A binder for this site on the SseB protein N-terminal domain-containing protein from Haloferacaceae has to reconcile two kinds of chemistry. The surface offers nonpolar side chains that can be shielded from water, but among them lie many carboxylates, which are costly to bury without a polar partner.

The target's sequence is MTDERTPPRDRDPDADESPELTGMLSFWETVVEDAEATAAEYEAEGWETLVVHPGDVTVLPPANLPEATERVGFDVLVPGREFDALSSWVESAAFDRYDVYRAREDDTVFVVSVVQDAASSKAVVVPLYYGLDEVAAMATKARERGELRLYVRPVDADRRVELVQSEPDPLFP

The starting design, a minibinder of 73 residues, is LLEVLREFPEFANPFDYSLYPSEAYLRRLAERVARAARAEGITEAEVRAAVRRRYRGIFYVVLWKEVRKLLRQ

The predicted pose of the binder on its target:
């Protein structure tokens, strides 16, 4: 006499194996959640905050074309409404200080940069990432200059806002 | 290489991660890209540039890692 049991219903082992894409997306979502939690901590201390949610982050200059641009830092693609809010803020605020939080997953470095204007108690929270294999030329130029910049832009415009990251060593491992 | 990239349309809305293609899709794309790059004698740097122009966000990060791994085998 055989006893047959219904197998567990909700597990497809091939569908849920920790694939590289799913794992990396989950890690990035955690970084964004940490950025939002950091903003909430600032707000609890009386700051006004803007958290941007980048769709893409690119190291400038590109590793394969280091002479293609004079820009040194990160190209940060954000939603248009976040760009408009940031663009308005930089008209009246200096954003001349920042704090950095870093984490590494494999050969990708994730960063939360909290860019601050203490005079207005405003902070812009910018989650970032970069590949270790793409960053060397930019890091060298940033160290030589003593700064890099976040070049924040919307999808469909030639507009950008620049946020200075002076003394950039904390952004690199 | 361009013909491979045209067969695999851009899927990622860079701001909506739920629209990203599957891991299996990414692996097939990476294999096709690496194979085409070898057949055409395209350098690793040129392959990276082509992939970066077409794909963004975390999808690009993972795709390039897979392509790079295959090119270096």
């Amino acid at each position: 006499m055989t006893d047959e049991r219904t197998p567990p219903r909700d597990r497809d082992p091939d569908a849920d194996e920790s694939p590289e894409l799913t794992g990396m997306l989950s890690f990035w979502e955690t970084v964004v959640e940490d950025a939002e939690a950091t903003a909430a901590e600032y707000e609890a201390e009386g700051w006004e905050t803007l958290v941007v949610h980048p769709g893409d982050v690119t190291v400038l200059p590109p590793a394969n074309l280091p002479e293609a641009t004079e820009r040194v830092g990160f190209d940060v693609l954000v939603p248009g409404r976040e760009f408009d809010a940031l663009s308005s803020w930089v008209e009246s605020a200096a954003f001349d200080r920042y704090d950095v939080y870093r984490a590494r997953e494999d050969d990708t470095v994730f960063v939360v940069s909290v860019v601050q204007d203490a005079a207005s108690s405003k902070a812009v929270v910018v989650p970032l990432y970069y590949g270790l294999d793409e960053v060397a030329a930019m890091a060298t130029k940033a160290r030589e200059r003593g700064e890099l910049r976040l070049y924040v832009r919307p999808v469909d415009a030639d507009r950008r806002v620049e946020l200075v990251q002076s003394e950039p060593d904390p952004l690199f491992p | 290489l361009l013909e491979v990239l045209r067969e695999f349309p851009e899927f990622a809305n860079p701001f909506d991660y739920s629209l990203y293609p599957s891991e299996a899709y990414l692996r097939r794309l990476a294999e096709r890209v690496a194979r085409a790059a070898r057949a055409e004698g395209i350098t690793e740097a040129e392959v990276r540039a082509a992939v970066r122009r077409r794909y963004r966000g975390i999808f690009y990060v993972v795709l390039w890692k897979e392509v790079r791994k295959l090119l270096r085998q």

All structures here are predicted, and candidates are judged by calculation rather than by measured affinity. Each candidate is made from and compared with the parent, the best design up to that point.

The first candidate carries E66V, and computed binding goes up. In helix 4 of the binder, Glu66 only grazes the target's Glu20, as does the valine that replaces it. No contact is gained, so the benefit may come from removing a negative charge beside an acidic residue. This candidate becomes the parent.

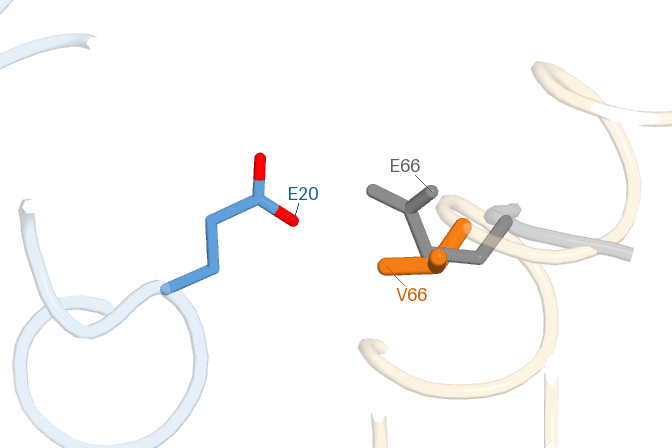
E66V near the target's Glu20, with the old side chain in gray, the new one in orange and target residues in blue. The close-ups each come from a single predicted structure, whose polar contacts are dashed; some don't hold up in repeat predictions, and the text doesn't count them.

Next come L26F and V62A, which together raise computed binding. Phe26 in helix 2 rests on the target's Leu21, as the leucine did. In helix 4, Ala62 keeps the valine's contacts with target Leu21 and Met24 but gives up Glu20, against which the binder's Val66 now settles. A larger side chain paired with a smaller one may fit better around Leu21, though neither replacement can be credited alone. Both are carried forward.

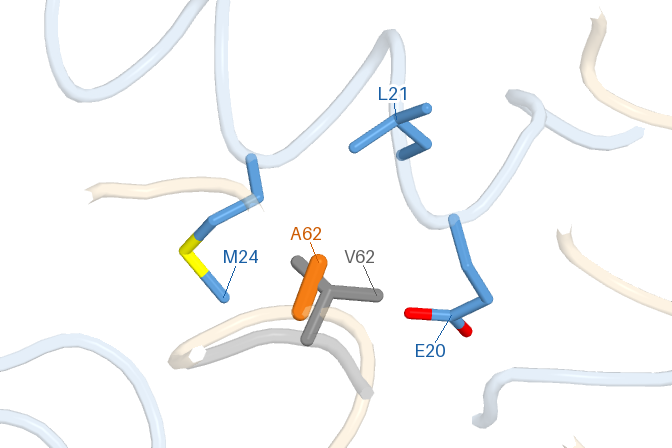
V62A with the target's Glu20, Leu21 and Met24.

With F26V, A49V and R56Q, computed binding goes down sharply. Val26 still meets the target's Leu21 and Gln56, in a loop, still meets its Asp56, but Val49 in helix 3 loses the alanine's contact with target Asn64. The binder shifts, and its Tyr17 gives up both packing on target Leu25 and a hydrogen bond to Trp28. The damage thus extends beyond the replaced positions, and the parent is kept.

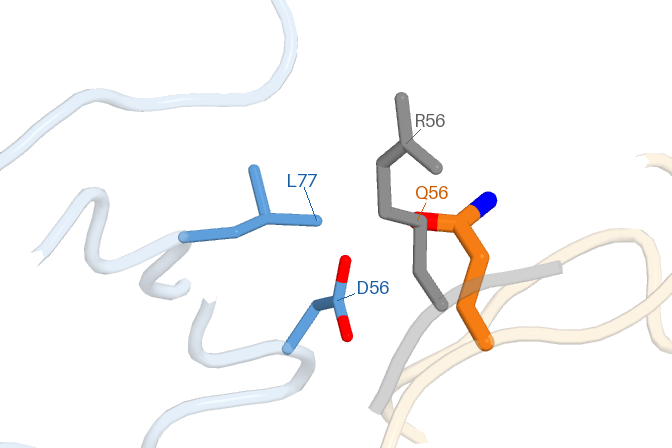
R56Q with the target's Asp56 and Leu77.

Combining F15L, F26Y and I58P also sends computed binding far down. No reliable pose emerges, so only the parent's contacts offer clues. There, Phe15 reaches from a loop to the target's Pro54, Gly55, Leu77, Val78, Pro79 and Val155, while Ile58 in helix 4 lies against target Met24, Leu25, Trp28 and Tyr129. Leucine may cover less of the first patch, proline may fill the second poorly, and Tyr26 brings a hydroxyl toward the target's nonpolar Leu21. Any of these could contribute.

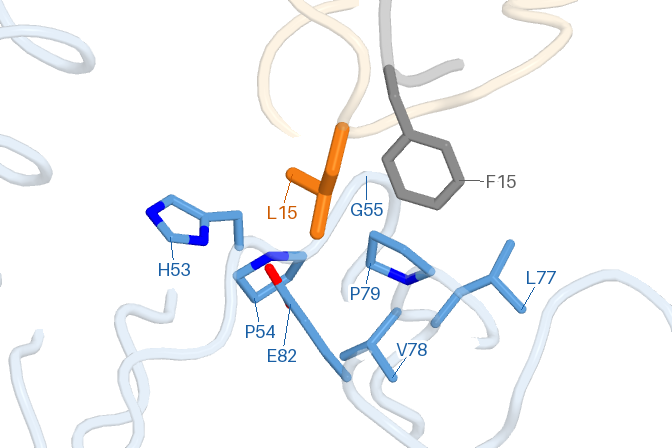
F15L with target residues including Pro54, Gly55, Leu77, Val78 and Pro79.

The pair F26G and R52M produces a steep fall in computed binding. Lacking a side chain, Gly26 hardly reaches the target's Leu21. In helix 3, Arg52 forms salt bridges with target Asp56 and Glu134, whereas neutral Met52 merely brushes Glu134. The binder's Tyr60 also loses its hydrogen bond to Glu134. New salt bridges from binder Arg27 and Arg48 apparently cannot make up for the lost packing and polar contacts.

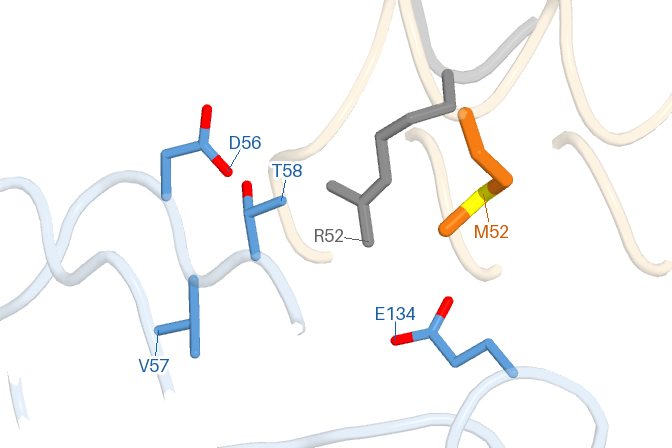
R52M with the target's Asp56, Val57, Thr58 and Glu134.

When E23M is combined with K69E, computed binding goes down. The parent's Glu23, in helix 2, hydrogen bonds to the backbone of target Glu20, Leu21 and Thr22, and to the Thr22 side chain. Methionine keeps only the packing on Leu21. Position 69 has no lasting contact in either design, so the lost hydrogen bonds are the more visible explanation, although adding a carboxylate near an acidic surface could also hurt.

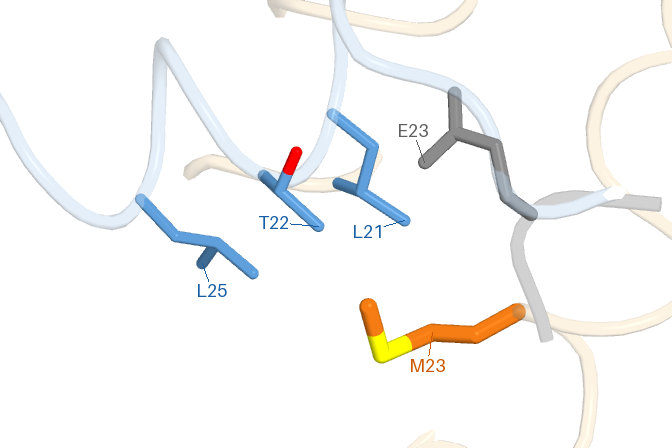
E23M with the target's Leu21, Thr22 and Leu25, the old binder laid onto the new pose.

A candidate bearing P14N, Y17W and R56K lowers computed binding. Lys56 stays against the target's Asp56, but the loop holding the other two replacements loosens. Asn14 loses the proline's contact with target Gly55. Tyr17 packs on target Leu25 and Trp28 and hydrogen bonds to the latter, whereas Trp17 only skims Trp28, Pro54 and Gly55. Between them, the unchanged Phe15 lets go of target Pro54, Val78 and Pro79, suggesting that this loop works as a unit.

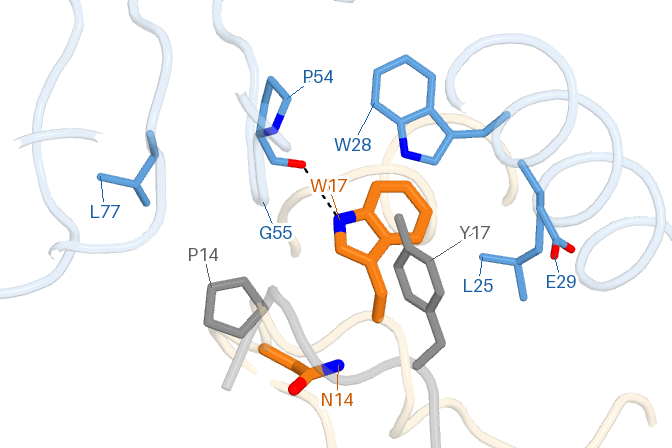
Y17W and P14N with the target's Leu25, Trp28, Glu29, Pro54, Gly55 and Leu77.

With E31R, R56S and K65N, computed binding goes up. Arg31 in helix 2 comes just within reach of the target's Asp14, where the glutamate had no regular contact. Ser56 keeps the contact with target Asp56, and Asn65 in helix 4 trades a salt bridge with target Asp106 for a hydrogen bond to Thr108. The binder's Pro14 and Pro21 also gain packing on target Leu77 and Leu21, respectively. The separate contributions are unknown, and all three replacements enter the new parent.

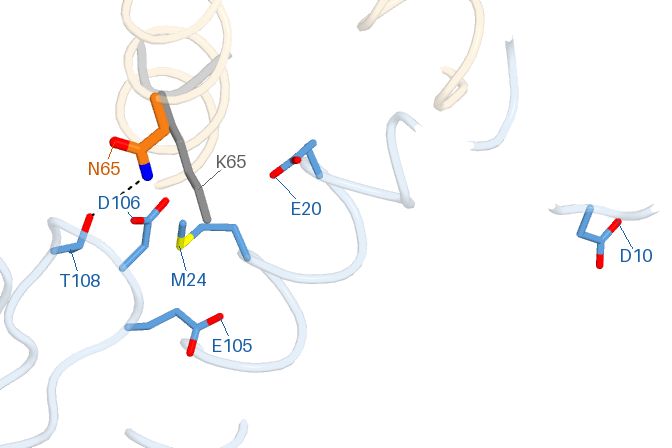
K65N with target residues including Met24, Asp106 and Thr108.

Introducing E7R, A12P and K69R brings computed binding down. Neither position 7 in helix 1 nor position 12 in a loop holds on to the target, before or after. In this parent, Lys69 of helix 4 pairs with target Asp106, and Arg69 pairs with Glu20 instead. Since one salt bridge replaces another, the contacts do not explain the decline. The added positive charge brings no net benefit in this combination.

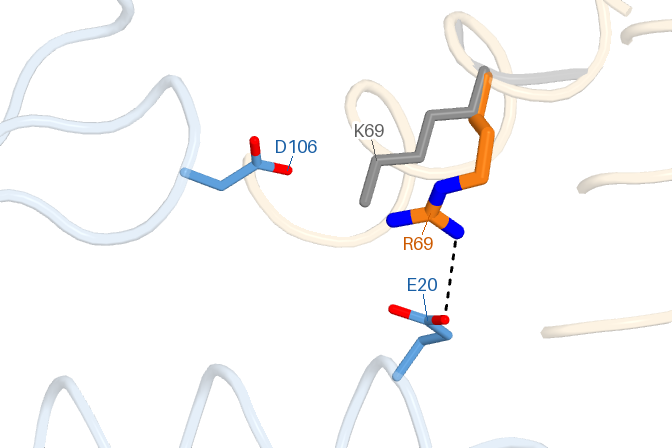
K69R with the target's Glu20 and Asp106.

The single replacement Y60R leaves computed binding about level. Tyr60 in helix 4 packs against and hydrogen bonds to the target's Glu134. Arg60 instead forms a salt bridge with target Asp56 and a hydrogen bond to the Val57 backbone. Meanwhile, the binder's Arg52 loses Asp56 and Thr58 and finds other partners. The gains and losses seem to cancel, and the parent retains its tyrosine.

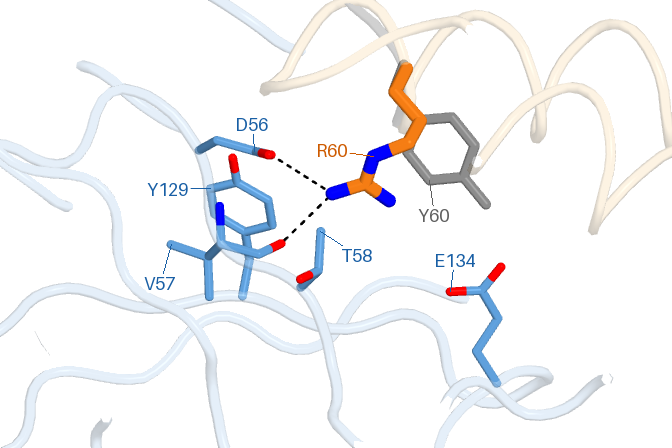
Y60R with the target's Asp56, Val57, Thr58, Tyr129 and Glu134.

On its own, E23W drives computed binding far down. Tryptophan makes none of the glutamate's hydrogen bonds to the target's Glu20, Leu21 and Thr22, and touches target Pro7 instead. The binder's Tyr20 and Pro21 also lose their contact with Leu21. With only one residue changed, the cost can be assigned to position 23. A carboxylate is well suited to accepting hydrogen bonds from exposed backbone NH groups, and an indole ring cannot take over that role.

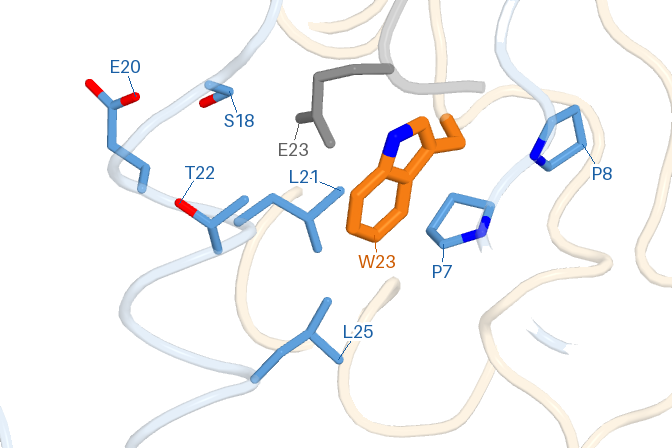
E23W with target residues including Pro7, Glu20, Leu21 and Thr22.

For Y20M, E23H and K69V together, the drop in computed binding is large. The model cannot place this candidate with confidence, so its contacts are unknown. It alters the loop tyrosine that covers the target's Leu21 and Leu25, and removes the lysine that pairs with target Asp106. Histidine at binder position 23 can form hydrogen bonds, but probably cannot reproduce those of a carboxylate. The three effects cannot be separated.

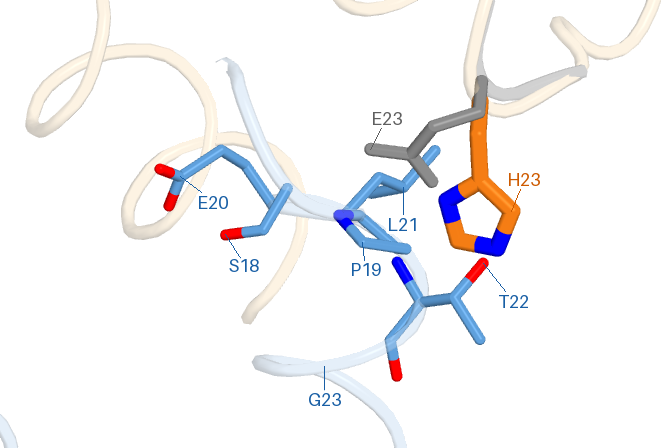
E23H with the target's Ser18 through Gly23, the variant laid onto the earlier design's pose.

Computed binding goes down steeply with E23V, S56K and N65S. Val23 touches the target's Ser18 and has none of the glutamate's hydrogen bonds. Lys56 remains on target Asp56, while Ser65 bonds to target Asp106 in place of Thr108. The binder's Pro21 and Phe59 both come away from target Leu21. The other replacements may share the cost, but the result again fits a need for glutamate at position 23.

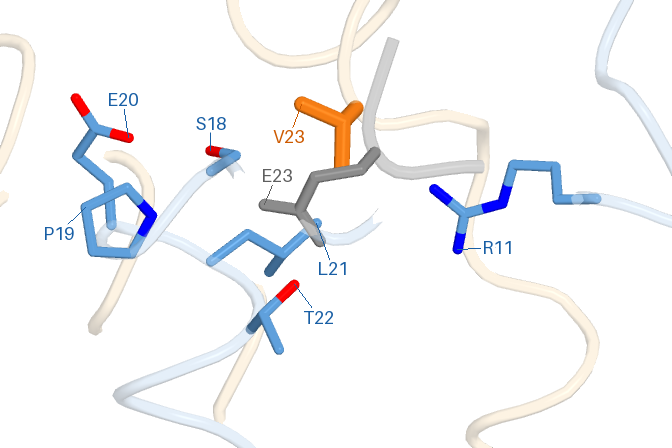
E23V with target residues including Ser18, Glu20, Leu21 and Thr22.

The combination of F26M, R48V and W64F cuts computed binding severely. In the parent, Phe26 lies on the target's Glu20 and Leu21, while Arg48 of helix 3 and Trp64 of helix 4 engage target Asp133 through a salt bridge and a hydrogen bond. None of the new side chains keeps a stable contact, and the binder moves. Valine and phenylalanine lack side-chain donors, so leaving Asp133 without these partners plausibly adds to the lost packing.

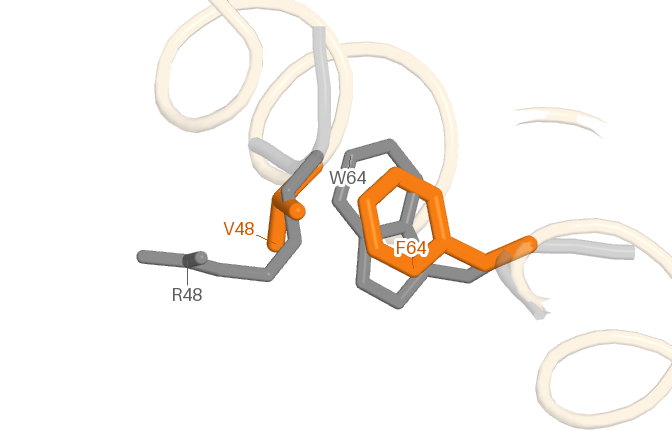
R48V and W64F, with the old binder laid onto the new pose and no target residue near enough to be drawn.

Placing Y60L, V61P and R68S in helix 4 makes computed binding fall a long way. Leu60 loses the tyrosine's hold on the target's Glu134, without the alternative polar contacts that arginine found. Pro61 keeps target Tyr129 but loses Met24 and Thr108, and may also distort the helix. Ser68 gives up the arginine's salt bridges to target Asp107 and Asp133. These losses arrive together, so none can be singled out, and the parent stands.

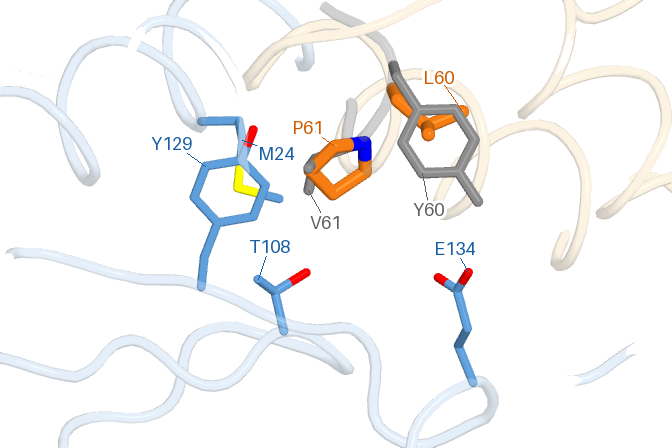
V61P and Y60L with the target's Met24, Thr108, Tyr129 and Glu134.

The best design overall carries L26F, E31R, R56S, V62A, K65N and E66V. Its computed binding is far above that of the starting design, and its interface is predicted with confidence.

Its sequence is LLEVLREFPEFANPFDYSLYPSEAYFRRLARRVARAARAEGITEAEVRAAVRRRYSGIFYVALWNVVRKLLRQ

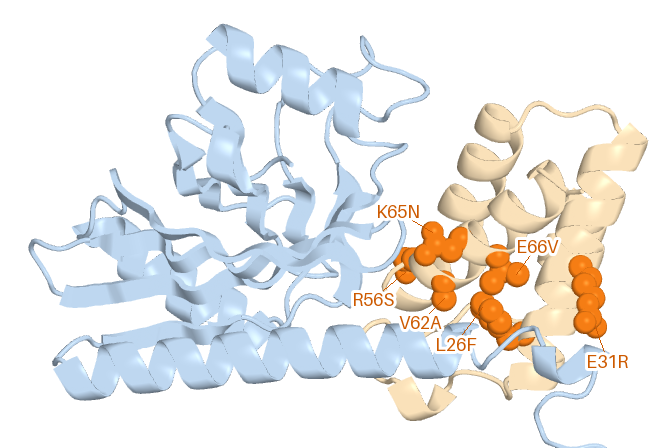
The final complex, with the target in pale blue, the binder in pale orange and the side chains that differ from the start as orange spheres.

For this target, the predictions favor close nonpolar packing supported by well-placed polar groups. On the binder, Pro14 and Phe15 cover the patch around target Gly55 and Leu77, while Tyr17 and Ile58 meet target Leu25 and Trp28. Binder Tyr20, Phe26 and the small Ala62 gather around target Leu21, and Val61 meets target Met24 and Tyr129. Most of these preferences rest on grouped replacements and are therefore tentative.

The clearest single-residue evidence favors two choices in the binder: glutamate at position 23, bonding to the target backbone from Glu20 to Thr22, and valine over glutamate at position 66, beside target Glu20. The target's Asp56, Asp106, Asp107, Asp133 and Glu134 are served by cations or hydrogen-bond donors at binder positions 48, 52, 60, 64, 68 and 69, with tyrosine and arginine about equal at 60. Neutral, polar Ser56 and Asn65 also suit the best design. The predictions argue against replacing the binder's Glu23, stripping donors from the acidic patches, disturbing its aromatic loop, or putting proline into the binding face of helix 4.